# Side-chain recognition between a nanobody and a CENP-V/GFA domain-containing protein

The starting design was a nanobody (VHH) that laid its framework face, together with side chains from its binding loops, across strands and adjoining loops of a CENP-V/GFA domain-containing protein. All structures and binding changes described here were computed, not measured.

Target sequence: MTFPQAFLGSCLCGAVIYQINSRPKALSHCHCSQCRKSHGAAFASYGSVPSADLQLLQGADDIKAYRSSEEVLRQFCSHCGSSLFWSRRQGEFADWISIALGTLDTPFTSDKQKHVEVLSKASWYDIQDHWPQRQSSSIE

Starting nanobody: QLQLVESGGGLVQAGGSLRLSCTASGSPGQWGWFRQGPGKEREFVAVIAVSTDKTYYVDSVKGRFTISRDNAKNTLYLQMNSLKSEDTAVYYCAARQLAGGGEMYWGKGTRVTVSS

Modelled complex:
Amino acid sequence: MTFPQAFLGSCLCGAVIYQINSRPKALSHCHCSQCRKSHGAAFASYGSVPSADLQLLQGADDIKAYRSSEEVLRQFCSHCGSSLFWSRRQGEFADWISIALGTLDTPFTSDKQKHVEVLSKASWYDIQDHWPQRQSSSIE
Amino acid sequence: QLQLVESGGGLVQAGGSLRLSCTASGSPGQWGWFRQGPGKEREFVAVIAVSTDKTYYVDSVKGRFTISRDNAKNTLYLQMNSLKSEDTAVYYCAARQLAGGGEMYWGKGTRVTVSS
């Protein structure tokens, strides 16, 4: 069979439409201050796919990027502001891209998720699910 | 709020054709077809970007399926030709409202069964 499962996603205004050709992996809910500020939310939820599995169907010229550190690029829709993608410049995962899961249009569920950067959690929010909680995605 | 009603599903032999219809109660901004096969998660099939009338398809259906719309009837179509057993699924119409995006509205689905 040559029919991999495909997921459709889009920004709020519809100018950007994308397809991913694999199931998102390494689902994380990031509570770090950059994620909270970039999404205006208590945390940002991401899932990752190989970069080759992301296909922009329309709106490539409507995506702006912000380099929030030397390593990290955050992409969003220039019209409506929807956060779309997160990626690294180099390193072990430079050929992967993280999808802002709130922009998926195809229903998606996962039985393996985690919270990261929990010491930076918003003071007005309490985590109520049973997913593992970690302080950092890096080893200290 | 959009209401979407699909029709046109049924039983067909492999190699045959079916045409699905989806009538909307409002003015969709983006319309698409999704499907859920036995034991699988729902997947993208085809979408039309209403502002540009451009169409996009998952690779497995390119050249066999055609998405189109009739604005006078507020109806989206999926013409399915050269059907294969792997096309067996419940097909869902889905759309966003023209006025703002936000929620994706879903029809109840129509079953397509392709027998060999």

Numbering runs sequentially along each chain and follows no antibody scheme. The binder's Phe44 made a backbone-to-backbone hydrogen bond with target Ala6 and rested against Ala6, Leu8, Gln19 and Leu57. Binder Phe34 covered target Leu8 and Thr106, Gln30 met target Ile17, and Tyr56 engaged target Leu57 and Gln58. Binder Met104 and Trp106 lay against target Asp105 and Pro107, respectively. Salt bridges joined binder Glu41 to target Arg23 and binder Arg96 to target Asp105, and Arg96 also hydrogen-bonded to target Ser10.

## Glycine in place of Ala99

With glycine in place of the binder's Ala99, predicted binding improved. Neither residue made steady contact with the target, but other contacts shifted. Binder Arg96 traded its salt bridge for hydrogen bonds to the backbone of target Cys11 and Leu12, Val47 reached target Leu8, and Phe44 left target Leu57. Glycine's backbone freedom may have let the loop settle differently. This mutant became the best design so far.

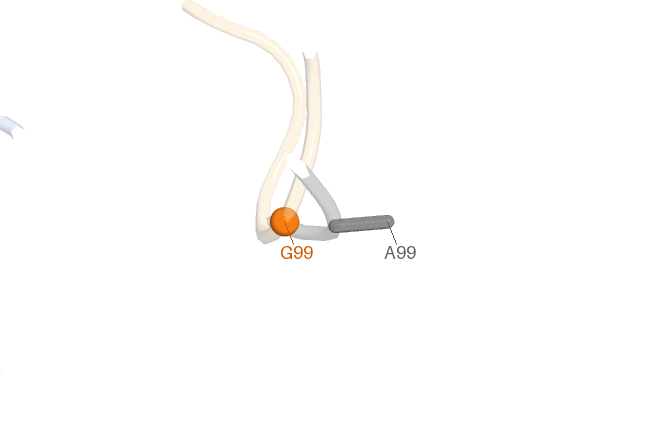
Glycine (orange) in place of Ala99 (gray), with no target residue, elsewhere blue, near enough to draw. Here and below, any dashes link polar atoms that lie close in one sampled model; the text follows the consensus of the predictions, so the two can differ.

## Arginine in place of Tyr56

Putting arginine in place of Tyr56 was expected to make binding much weaker. The tyrosine had rested on target Leu57 and hydrogen-bonded to Gln58. The mutant could not be placed reliably, so its contacts are unknown, but a flexible, charged chain was probably a poor replacement for a ring against leucine. Tyr56 stayed.

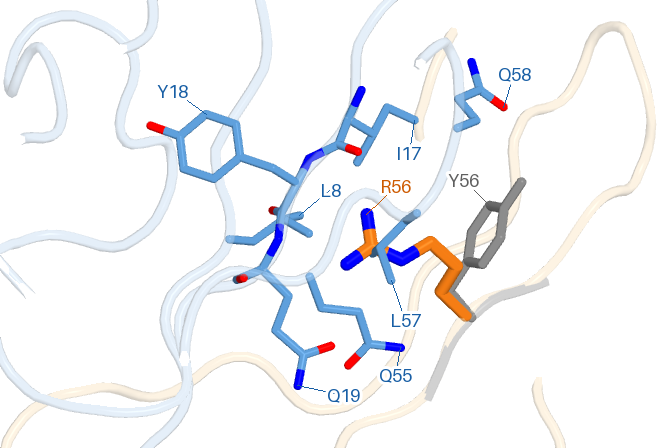
Arginine in place of Tyr56, overlaid on the earlier pose near target Gln19, Leu57 and Gln58.

## Glycine in place of Arg96

The computed verdict on glycine in place of Arg96 was far worse binding. No trustworthy pose emerged here either. Glycine has no side chain to reach target Ser10 or the backbone of Cys11 and Leu12, which plausibly explains the loss. Arg96 was retained.

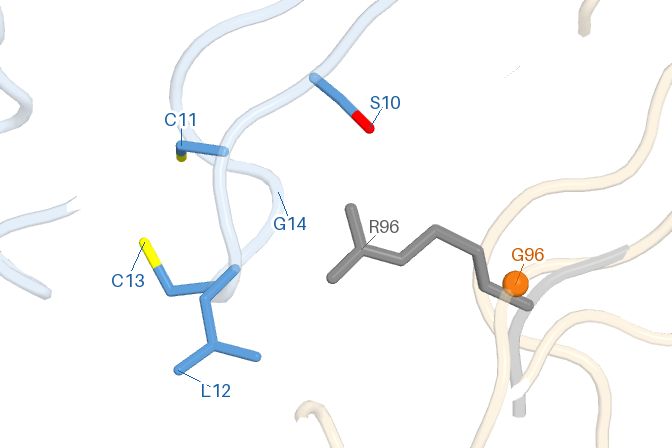
Glycine in place of Arg96, overlaid on the earlier pose beside target Ser10 through Gly14.

## Leucine in place of Gln30

When leucine was introduced in place of Gln30, modelled binding improved. In the best design so far, glutamine had only grazed target Ser10, Ile17 and Asp105. Leucine grazed these and Leu8 as well. The contacts thus explain little, though a nonpolar side chain may be cheaper to shield from water beside Leu8 and Ile17. The substitution was carried forward with Gly99.

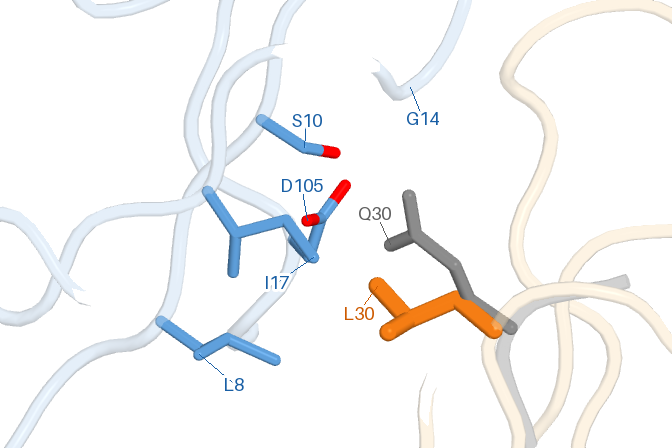
Leucine in place of Gln30, among target Leu8, Ser10, Ile17 and Asp105.

## Phenylalanine in place of Gly29

As for phenylalanine in place of Gly29, predicted binding improved. Glycine had held no lasting contact, whereas the ring lay on target Gly14, and the binder's neighboring Leu30 now settled against target Ile17. Either the added packing or a less flexible backbone could have helped. Phe29 joined Leu30 and Gly99 in the best design so far.

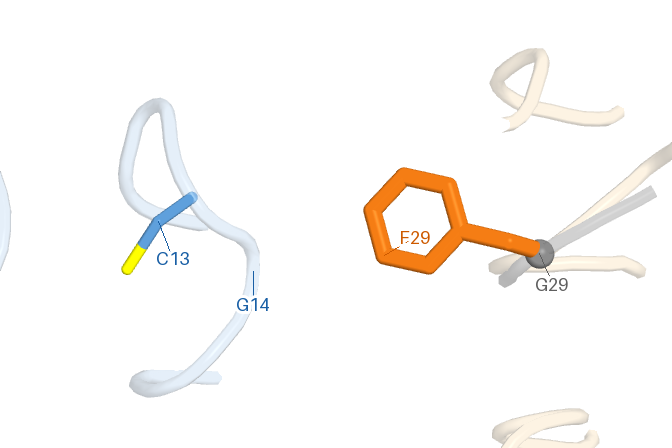
Phenylalanine in place of Gly29, beside target Cys13 and Gly14.

## Valine in place of Leu30

Giving the binder valine in place of Leu30 was predicted to weaken binding. Leucine had packed against target Ile17, which valine only brushed. One carbon shorter, valine apparently lacked the reach, and it was not kept.

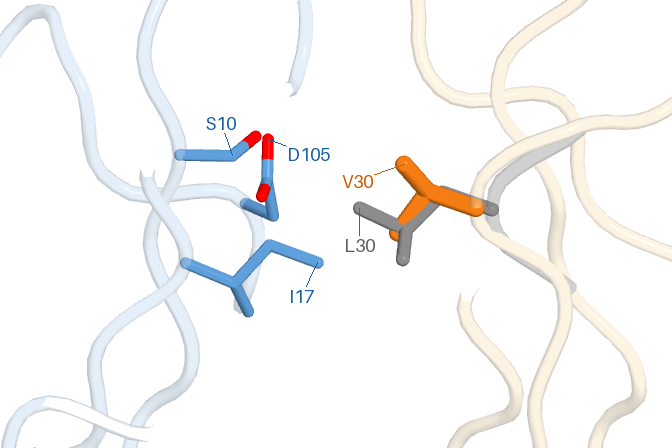
Valine in place of Leu30, near target Ser10, Ile17 and Asp105.

## Tyrosine in place of Leu30

For tyrosine in place of Leu30, the modelled verdict was much worse binding. Tyrosine kept leucine's contact with target Ile17, added packing against Leu8 and Ser10, and hydrogen-bonded to Asp105. These richer contacts do not explain the result, although crowding or the cost of burying polar groups might. Leu30 remained.

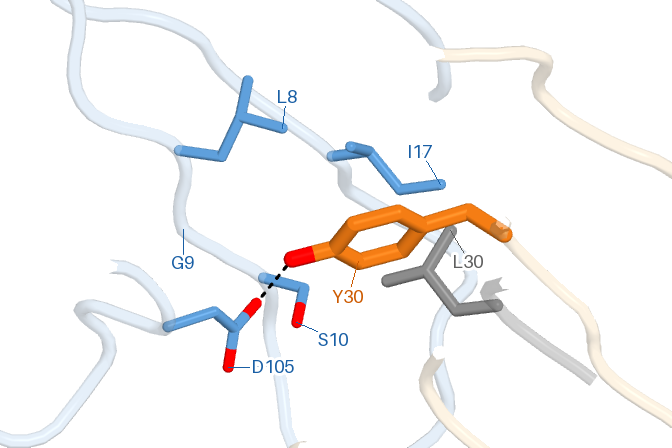
Tyrosine in place of Leu30, among target Leu8, Ser10, Ile17 and Asp105.

## Tyrosine in place of Gly101

When tyrosine took the place of Gly101, computed binding weakened. Both residues merely skimmed target Leu12, so the ring gained no real packing and may have restricted the binder's loop. The mutant was set aside.

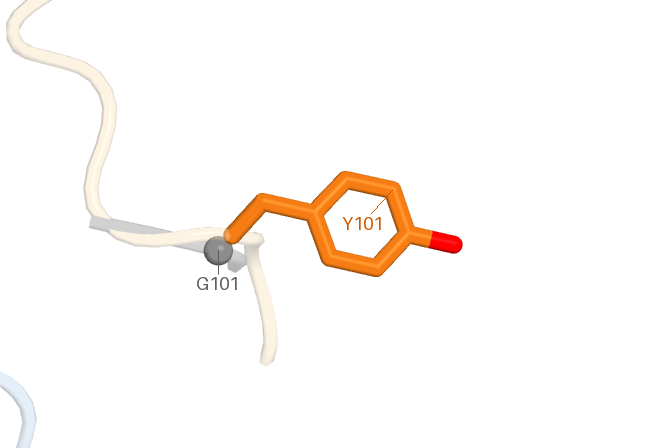
Tyrosine in place of Gly101, with no target residue close enough to show.

## Methionine in place of Arg96

With methionine in place of Arg96, predicted binding suffered greatly. Hydrogen bonds to target Ser10, Cys11 and Leu12 gave way to glancing contact with Ser10 and Asp105. Binder Phe44 regained target Leu57, while Val47 lost target Leu8. Methionine's side chain is long but cannot donate hydrogen bonds, which suggests that length alone was insufficient. Arginine stayed.

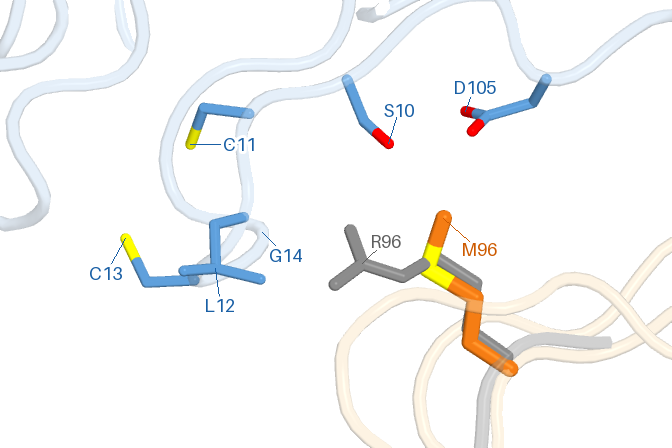
Methionine in place of Arg96, near target Ser10, Cys11, Leu12 and Asp105.

## Histidine in place of Met104

Adding histidine in place of Met104 was expected to loosen binding. Histidine preserved the packing against target Asp105 and added a hydrogen bond to it. Elsewhere, binder Glu41 gained a hydrogen bond to target Thr109, and Phe29 lost target Gly14. The new bonds may not have repaid the cost of displacing water, and Met104 was retained.

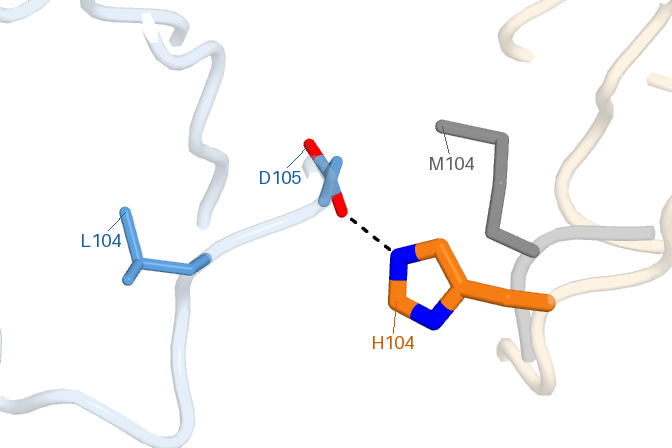
Histidine in place of the binder's Met104, beside target Leu104 and Asp105.

## Leucine in place of Arg96

The predicted verdict on leucine in place of Arg96 was a large loss of binding. Like methionine, leucine scarcely reached target Ser10 and Asp105 and replaced none of arginine's hydrogen bonds. This reinforced the inference that the site favors a hydrogen-bond donor. The substitution was dropped.

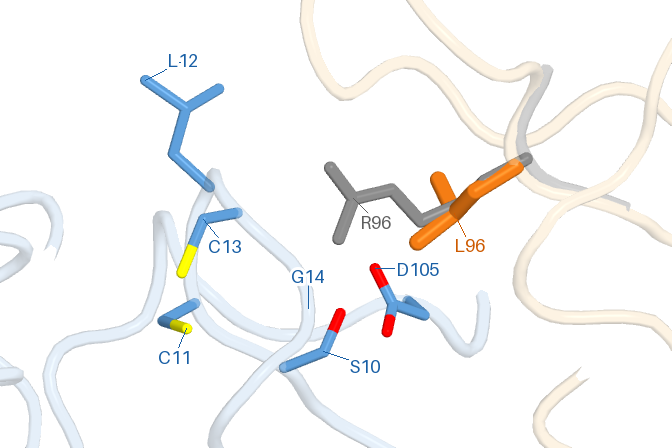
Leucine in place of Arg96, near target Ser10, Cys11, Leu12 and Asp105.

## Tyrosine in place of Gly102

When tyrosine entered the best design so far in place of Gly102, modelled binding weakened. The ring packed against target Leu12, which glycine had only brushed, while binder Phe29 came away from target Gly14. Accommodating the ring may have disturbed the binder's loops. Gly102 stayed.

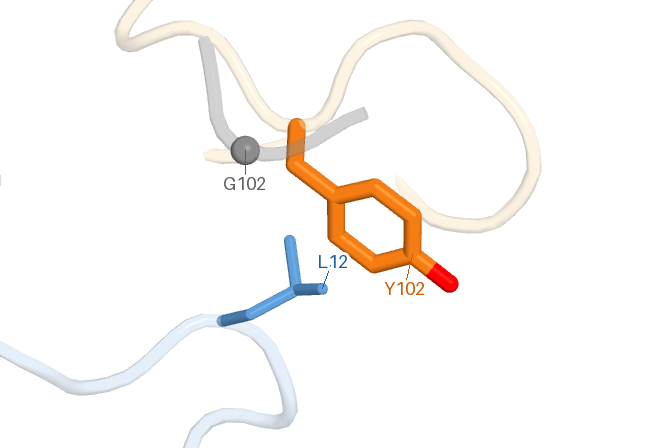
Tyrosine in place of Gly102, beside target Leu12.

## Isoleucine in place of Gly101

In the case of isoleucine in place of Gly101, predicted binding suffered. Contact with target Leu12 remained marginal and offered no explanation. Since both an aromatic and a branched side chain fared worse, the loop may depend on glycine's flexibility here. Glycine was kept.

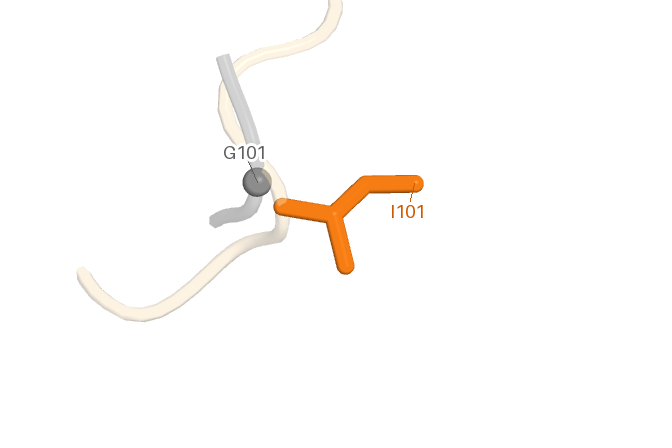
Isoleucine in place of Gly101, with no target residue within drawing range.

## Valine in place of Met104

Putting valine in place of Met104 was expected to make little difference to binding. Valine lay against target Asp105 as methionine had, suggesting that a smaller nonpolar side chain sufficed. With no clear gain, Met104 remained.

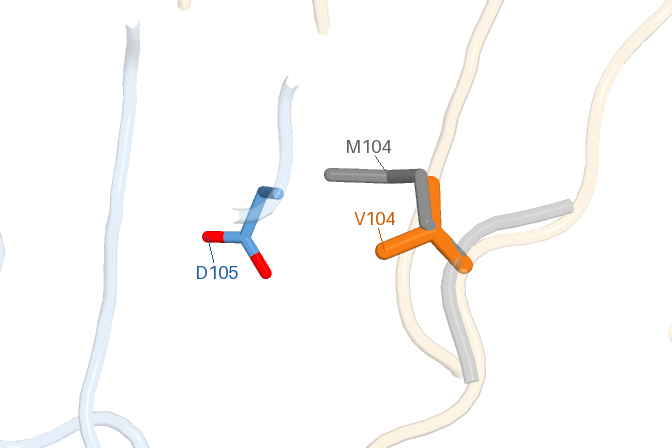
Valine in place of Met104, beside target Asp105.

## Phenylalanine in place of Met104

For phenylalanine in place of Met104, the computed verdict was worse binding. Packing against target Asp105 persisted, but binder Phe29 lost target Gly14, as it had with histidine. Rigid rings at position 104 may alter how the binder seats. The mutant was not carried forward.

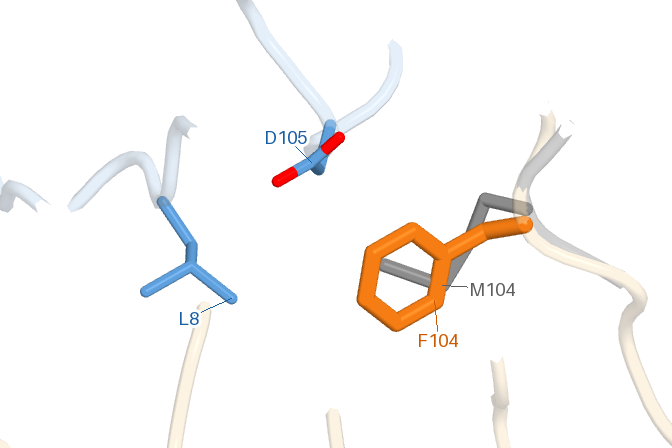
Phenylalanine in place of Met104, near target Leu8 and Asp105.

## Aspartate in place of Phe29

When aspartate was introduced in place of Phe29, predicted binding was essentially unchanged. The contact with target Gly14 disappeared and aspartate found no steady partner, while binder Leu30 gained packing against target Leu8. The earlier benefit at this position may therefore have owed more to replacing glycine, or to the seating of Leu30, than to the ring. Phe29 was kept.

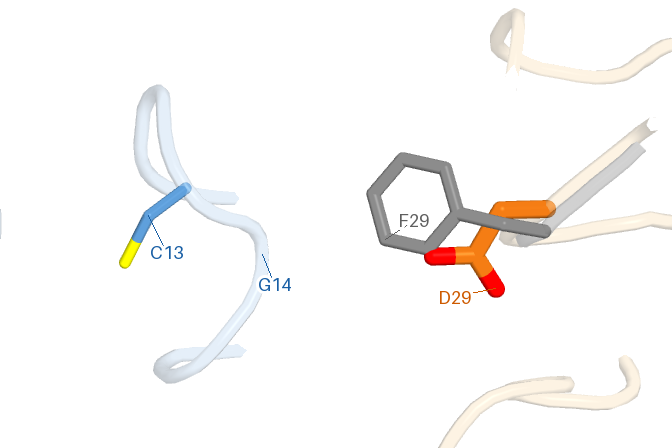
Aspartate in place of Phe29, beside target Cys13 and Gly14.

## The design with Phe29, Leu30 and Gly99

The best design overall carried phenylalanine in place of Gly29, leucine in place of Gln30 and glycine in place of Ala99. Its predicted binding was far better than that of the starting design, and its interface was modelled with confidence.

Final nanobody: QLQLVESGGGLVQAGGSLRLSCTASGSPFLWGWFRQGPGKEREFVAVIAVSTDKTYYVDSVKGRFTISRDNAKNTLYLQMNSLKSEDTAVYYCAARQLGGGGEMYWGKGTRVTVSS

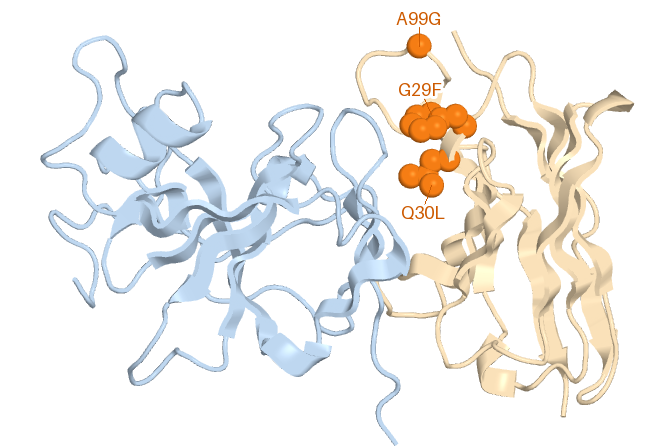
The whole final complex, with the target pale blue, the binder pale orange and the substituted positions 29, 30 and 99 as orange spheres.

## What the target wants from a binder

The predictions favor nonpolar cover for the target's strands around Leu8 and Ile17, supplied by binder Phe34, Phe44, Val47 and Leu30, beside an arginine at position 96 that hydrogen-bonds to target Ser10 and the backbone of Cys11 and Leu12. They strongly prefer tyrosine to arginine at binder position 56, facing target Leu57 and Gln58. Binder Phe44's backbone bond to target Ala6, Glu41's salt bridge to target Arg23 and Trp106's packing against target Pro107 appeared in both the starting and final designs, although no substitution tested them.

Within the binder's loops, the predictions favor leucine at 30, glycine at 99, 101 and 102, and methionine or valine at 104, while position 29 accepts phenylalanine or aspartate. They disfavor removing the hydrogen-bond donors at 96, a shorter or much bulkier side chain at 30, bulk at 101 or 102, and rings at 104, even where such changes add contacts.